# A minibinder on the surface of a VapC ribonuclease

The surface this binder covers is built from helices and the loops beside them, with aromatic side chains and small hydrophobic residues set among glutamates. It belongs to a VapC toxin family PIN domain ribonuclease from an unclassified Salinibacterium.

Target sequence: MILDAKTLVEYFDAGAEGHWSVAGEIEFVAEFEQLVVSPFVIAELEPLVRAKFSFEGWCAVLEELAGGAWTIAVVDAAHLAAMRQQLDTQCVDRNTSADASAAVLAAS

Starting minibinder, 65 residues: MKTPEELERERRLKRYEIFNQPVIEKAGITREEREKMVDNSGNYLAFEKLLQPLVAEKLGRDINQ

In silico complex, binder last:
Amino acid sequence: MILDAKTLVEYFDAGAEGHWSVAGEIEFVAEFEQLVVSPFVIAELEPLVRAKFSFEGWCAVLEELAGGAWTIAVVDAAHLAAMRQQLDTQCVDRNTSADASAAVLAAS
Amino acid sequence: MKTPEELERERRLKRYEIFNQPVIEKAGITREEREKMVDNSGNYLAFEKLLQPLVAEKLGRDINQ
Repeated sequence: MILDAKTLVEYFDAGAEGHWSVAGEIEFVAEFEQLVVSPFVIAELEPLVRAKFSFEGWCAVLEELAGGAWTIAVVDAAHLAAMRQQLDTQCVDRNTSADASAAVLAAS
Repeated sequence: MKTPEELERERRLKRYEIFNQPVIEKAGITREEREKMVDNSGNYLAFEKLLQPLVAEKLGRDINQ
């Protein structure tokens, strides 16, 4: 499962309206496949978490993401080249680096 | 003074308090209950599995009769 920043915000915020549905889905999927997060998604996540909680809340999210339950994608030159190709295709309307990176990870 | 294990436990308690504060307040989740859930989970995913039924139980019994 490749995660985006919006889903991760709802996951880490137990006060969010969709929190329990998102948490249940993530917990179920984690039994069968890796939870994959791009570093570009993590960068997009920071301002959202800081706005919702605080800098301390962002530090807490980073600690949890680093805790081993999550697969953090490696971004190298090949990944960046693949992101550039995603932006060239007429079939993919991606606006952000996080979207392009997630599309690269989704392509097998 | 504190062991690495005790420090990590305290860090997890603090993290999950940040994530869950509105629910902790609304459902009246005690520190003892949170400590027990941390002690029986290895990460936030596992902690959430323990928290969900406790919140449902407290809100179903303690509010809106």

Each design mutates the template, meaning the best binder so far. Every structure, and every rise or fall in binding, is a computational estimate rather than a measurement. Residues belong to the binder unless marked as the target's.

## Where helices 1 and 3 meet the target

With isoleucine in place of Leu45, the binder is predicted to bind more readily. In helix 3, leucine touches target Tyr11 and Glu27; isoleucine lies against target Ile26, Glu27 and Trp70. Branching nearer the backbone may suit this largely hydrophobic patch. This design becomes the template.

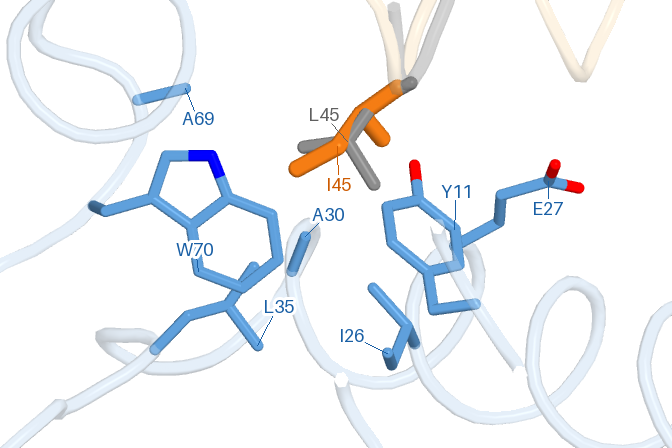
Isoleucine (orange) in place of Leu45 (gray), with target Tyr11, Ile26, Glu27 and Trp70 in blue. The close-ups each come from a single predicted structure, whose polar contacts are dashed; the description keeps to bonds found in a majority of the models.

Relative to the template, asparagine in place of Ile18 plus tryptophan in place of Tyr44 makes a far poorer predicted binder. Ile18, in helix 1, rests on target Phe53, Glu56 and Gly57, and Tyr44, in helix 3, on target Tyr11, Phe12 and Glu64. The variant cannot be placed reliably; added polarity or added bulk could be responsible.

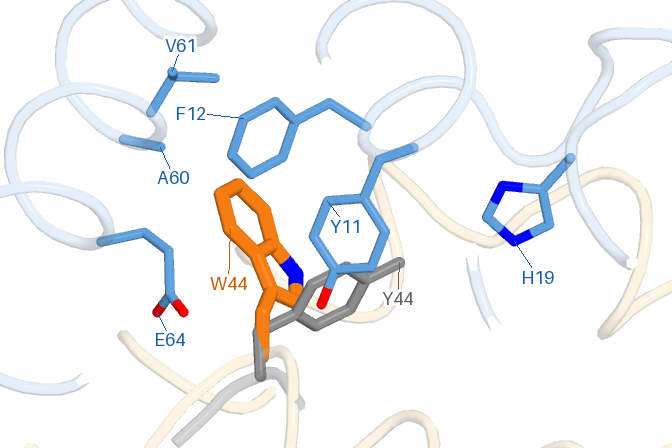
Tryptophan in place of Tyr44, near target Tyr11, Phe12 and Glu64.

For arginine in place of Phe19, the computed change in binding is a large decrease. The phenylalanine sits against target Phe12, Ala60 and Val61. No dependable binding mode emerges, plausibly because this greasy site cannot accommodate a charge.

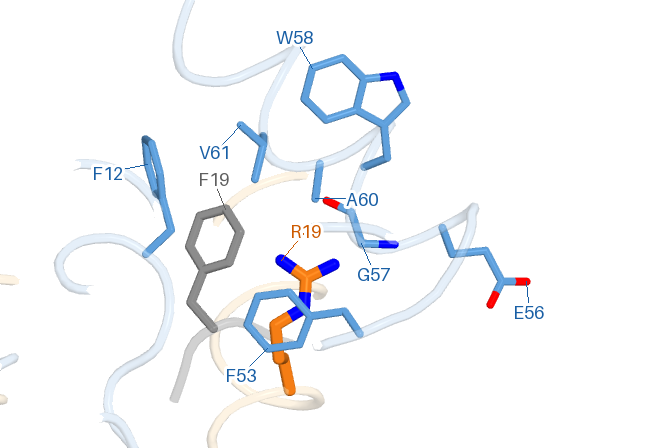
Arginine in place of Phe19, overlaid on the template's pose beside target Phe12, Ala60 and Val61.

With phenylalanine in place of Ile18 and isoleucine in place of Val23, the binder is expected to hold much more loosely. Residue 18 loses target Glu56, residue 23 now only grazes target Ala14 and Trp20, and Tyr16 lets go of target Glu64. The larger side chains may unseat helix 1.

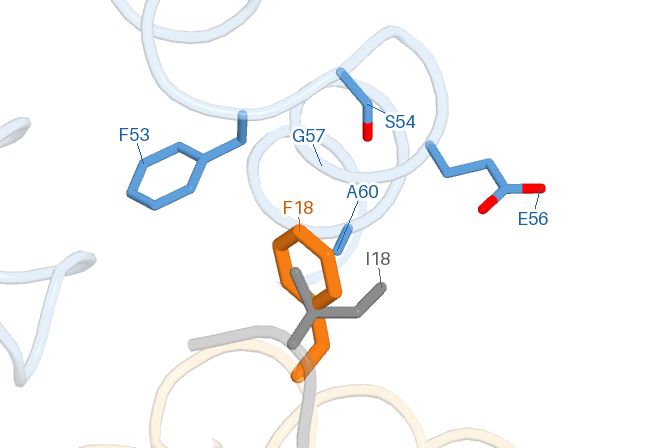
Phenylalanine in place of Ile18, with target Phe53, Glu56 and Gly57.

The prediction for glycine in place of Ala46 and leucine in place of Ile63 is that binding goes up. Position 46 has no stable target contact either way, and loop residue 63 stays on target Trp20. Elsewhere, Tyr44 gains a hydrogen bond to the backbone of target Tyr11, which Ile45 now touches too. Either mutation might help helix 3 settle, and both enter the template.

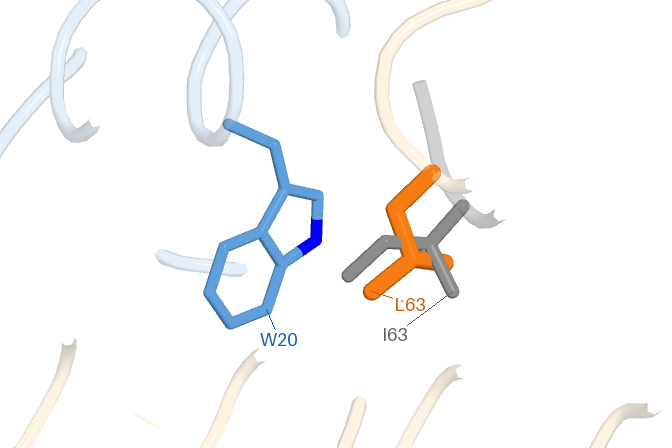
Leucine in place of Ile63, beside target Trp20.

Given tyrosine in place of Ile45, the binder is predicted to bind much less readily. The ring reaches target Ala30 and Leu35 but gives up packing against target Tyr11, Ile26, Glu27 and Trp70, suggesting it is too long for the isoleucine's niche.

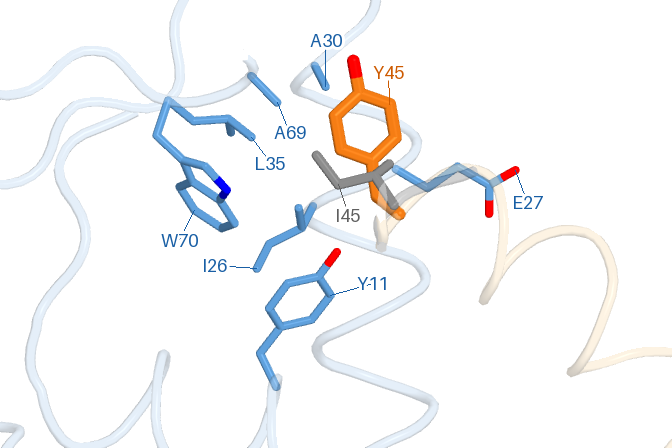
Tyrosine in place of Ile45, among target Tyr11, Ile26, Ala30 and Leu35.

Against the template, serine in place of both Tyr16 and Val23 gives a far weaker modelled binder. Tyr16 hydrogen-bonds to target Glu64, while Val23 covers target Ala14 and Trp20. The variant's placement is uncertain, but two small polar residues probably leave helix 1 too little to grip with.

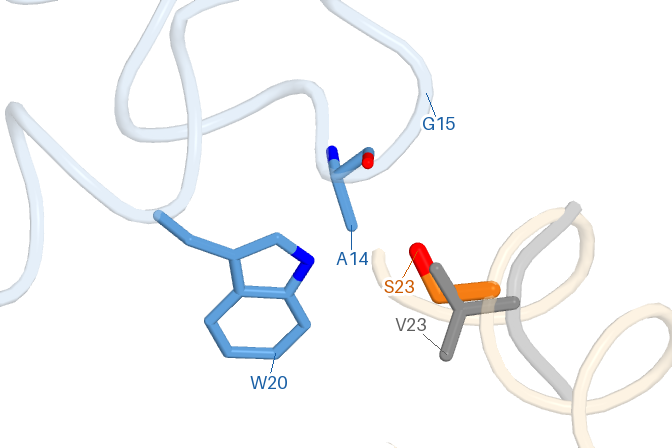
Serine in place of Val23, overlaid on the template's pose near target Ala14, Gly15 and Trp20.

For methionine in place of Phe19 with phenylalanine in place of Tyr44, the estimate is a steep drop in binding. Methionine keeps target Phe12 but loses target Phe53, Ala60 and Val61. Phe44 packs as tyrosine does, yet lacks the hydroxyl that bonds to the backbone of target Tyr11. Either loss could matter.

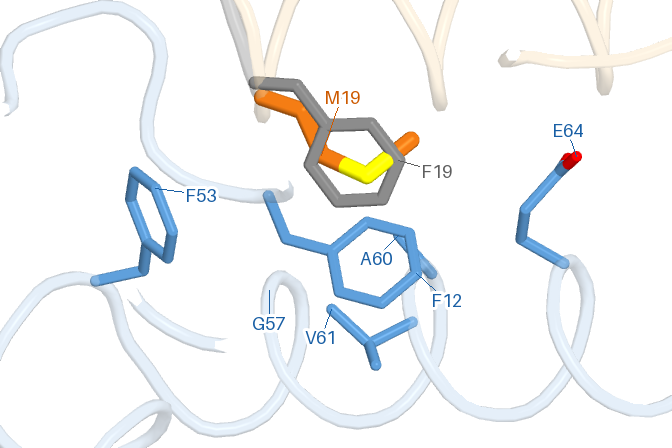
Methionine in place of Phe19, with target Phe12, Phe53, Ala60 and Val61.

## Around target Trp20 and the glutamates

Once it has glutamine in place of Glu48 and lysine in place of Gln52, the binder is expected to hold more tightly. These helix 3 positions keep their partners, a hydrogen bond to target His19 and contact with target Trp20 respectively. Tyr44 adds a bond to the backbone of target Phe12, though Ile45 loses some packing. A more positive binder may suit this acidic surface, and the pair joins the template.

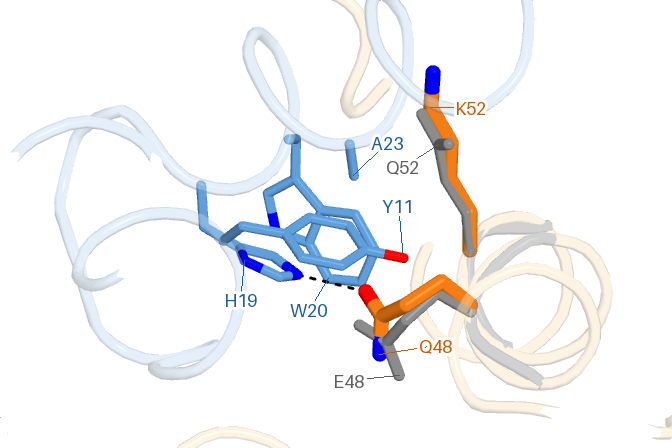
Glutamine in place of Glu48 and lysine in place of Gln52, near target His19 and Trp20.

The prediction for glutamine in place of Lys14 and tyrosine in place of Leu51 is that binding goes down. Residue 14, in helix 1, loses a faint contact with target Glu56, while residue 51 stays on target Trp20. Pro22 also leaves target Gly15. The lost charge or the bulkier ring might be the cause.

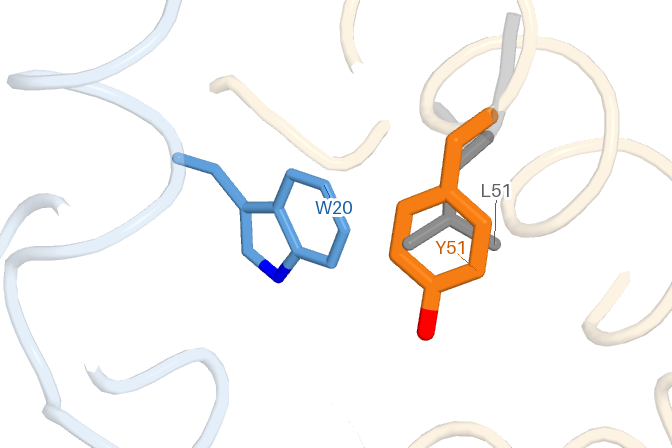
Tyrosine in place of Leu51, beside target Trp20.

Carrying valine in place of Arg15 and methionine in place of Phe19, the binder is predicted to bind far less readily. Valine still touches target Ala60 but cannot form arginine's salt bridges to target Glu63 and Glu64. Methionine keeps most of the ring's partners this time, missing target Phe53. Both mutations may contribute.

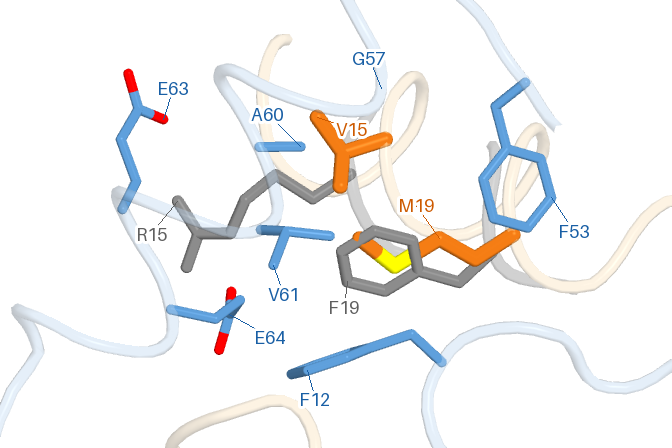
Valine in place of Arg15 and methionine in place of Phe19, with target Phe12, Ala60, Glu63 and Glu64.

Compared with the template, leucine in place of Lys52 makes a much poorer predicted binder. Both side chains lie on target Trp20, so the contacts do not explain the drop. Lysine's charge may offer longer-range attraction to the acidic target.

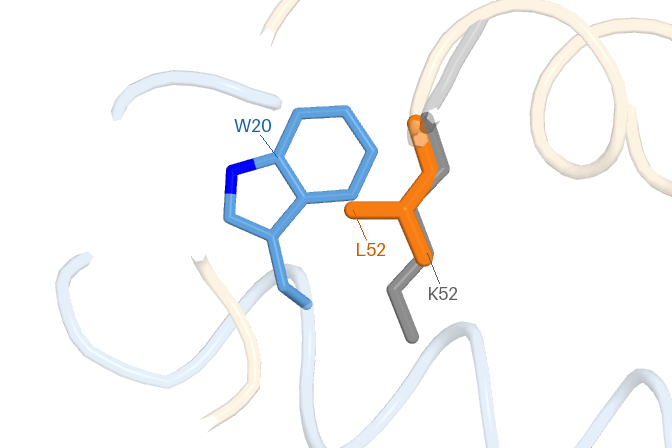
Leucine in place of Lys52, beside target Trp20.

For glutamate in place of Lys49 with phenylalanine in place of Leu51, the computed change is a large loss of binding. Residue 51 still meets target Trp20. Residue 49 stays against target Glu27 and even adds a backbone hydrogen bond, but the neighbouring negative charges probably repel.

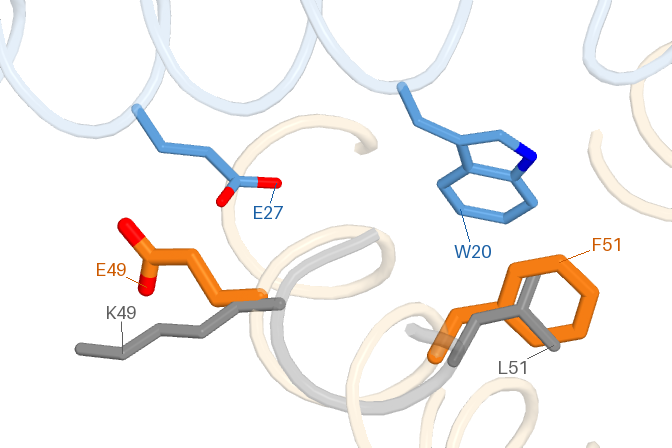
Glutamate in place of Lys49 and phenylalanine in place of Leu51, with target Trp20 and Glu27.

With arginine in place of Gln48 and proline in place of Leu63, the binder is expected to hold more loosely. Arginine keeps the bond to target His19 and adds contact with target Trp20 and a salt bridge to target Glu27; proline stays on target Trp20. However, Tyr16 loses target Glu64 and Phe19 loses target Phe53, which may outweigh those gains.

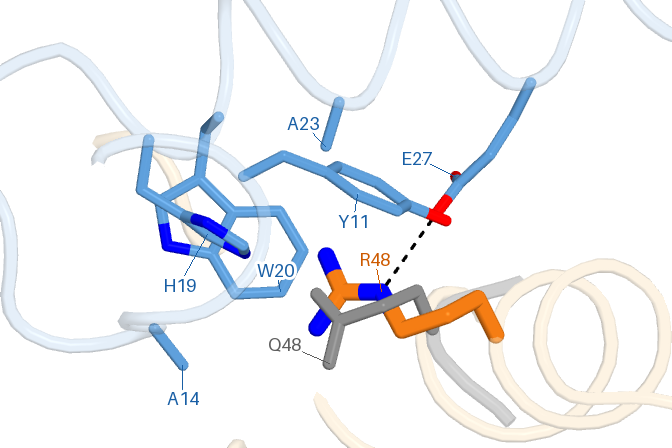
Arginine in place of Gln48, near target His19, Trp20 and Glu27.

## Charged contacts and the neighbouring hydrophobic patches

The call for methionine in place of Arg15 and glutamine in place of Leu63 is that predicted binding is sharply down. Methionine preserves packing against target Ala60 and Glu63 without the salt bridges, and glutamine slips off target Trp20. A charged anchor and a hydrophobic contact vanish together, so their costs cannot be separated.

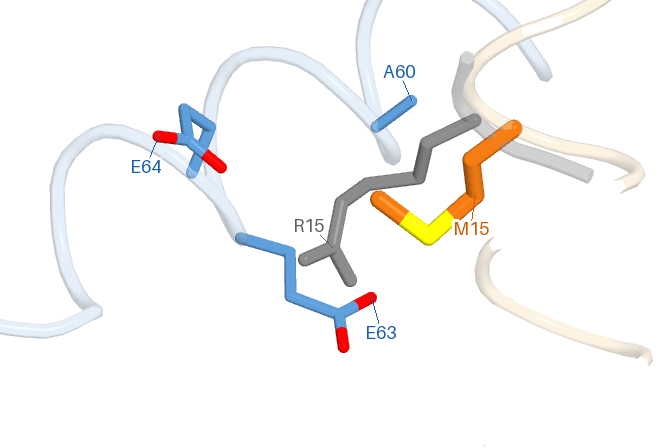
Methionine in place of Arg15, with target Ala60, Glu63 and Glu64.

With histidine in place of Ile45, the modelled binder binds much less readily. Histidine keeps target Ile26, adds a hydrogen bond to target Tyr11 and touches target Leu35 and Trp70, while Phe19 loses target Phe53. Burying a polar ring may cost more than the extra contacts return.

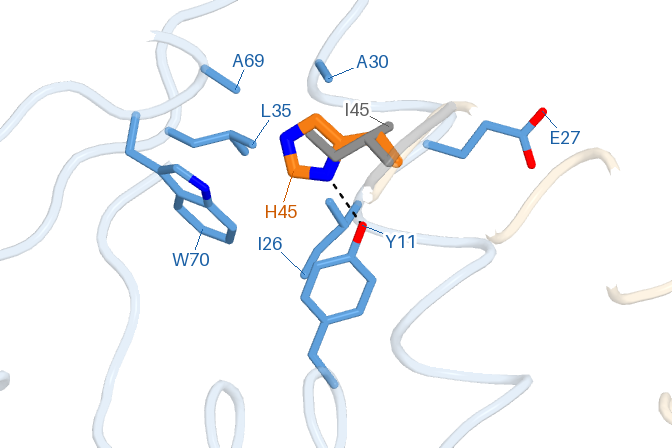
Histidine in place of Ile45, among target Tyr11, Ile26, Leu35 and Trp70.

Relative to the template, glutamate in place of Arg15 plus phenylalanine in place of Val23 yields a far worse predicted binder. There is no trustworthy model of this complex. Glutamate would face target Glu63 and Glu64 with a like charge, and phenylalanine may crowd valine's spot by target Ala14 and Trp20.

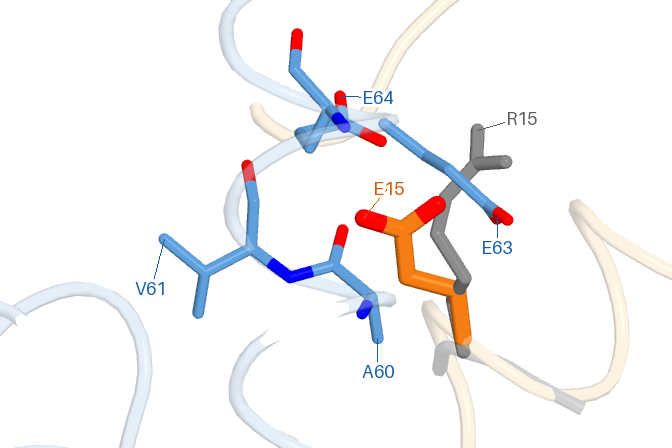
Glutamate in place of Arg15, overlaid on the template's pose near target Glu63 and Glu64.

For aspartate in place of Lys52 with valine in place of Leu63, the estimate is a large decrease in binding. Both original residues lean on target Trp20, and the variant has no clear docking position. Shorter side chains may fail to reach that ring, and aspartate brings negative charge to an acidic surface.

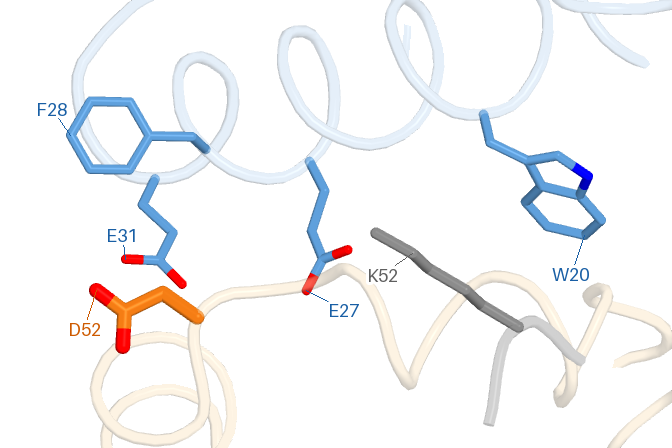
Aspartate in place of Lys52, overlaid on the template's pose with target Trp20, Glu27 and Glu31.

## The whole interface

The best design carries Ile45, Gly46, Gln48, Lys52 and Leu63. It is predicted to bind far better than the starting minibinder, and its interface is modelled with confidence.

Final sequence: MKTPEELERERRLKRYEIFNQPVIEKAGITREEREKMVDNSGNYIGFQKLLKPLVAEKLGRDLNQ

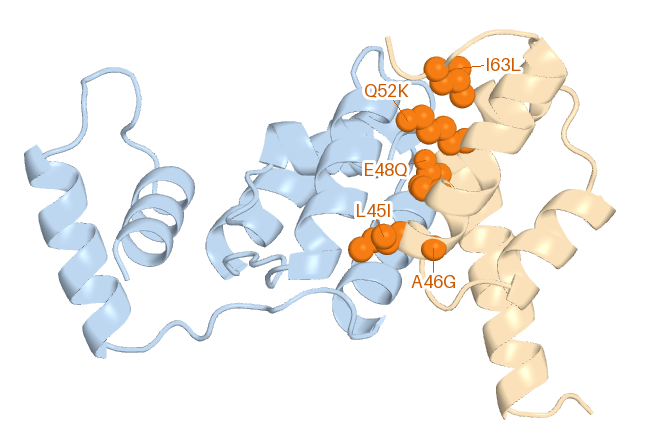
The final complex, with the target pale blue, the binder pale orange and the side chains that differ from the start as orange spheres.

On helix 1, the predictions favor an aromatic Phe19 against target Phe12, Phe53, Ala60 and Val61, flanked by modest hydrophobic residues at 18 and 23. Arg15 pairs with target Glu63 and Glu64, and Tyr16 hydrogen-bonds to the latter.

On helix 3, they favor Tyr44 with its hydroxyl on the target's backbone, a compact isoleucine at 45, a neutral hydrogen-bonding residue at 48, and lysines at 49 and 52. Leucines at 51 and loop position 63 help cover target Trp20. Only positions 19, 45 and 52 are tested alone, so the other preferences are less certain.

The predictions argue against charge at 19, rings at 45, removing positive charge, and placing acidic residues near the target's glutamates.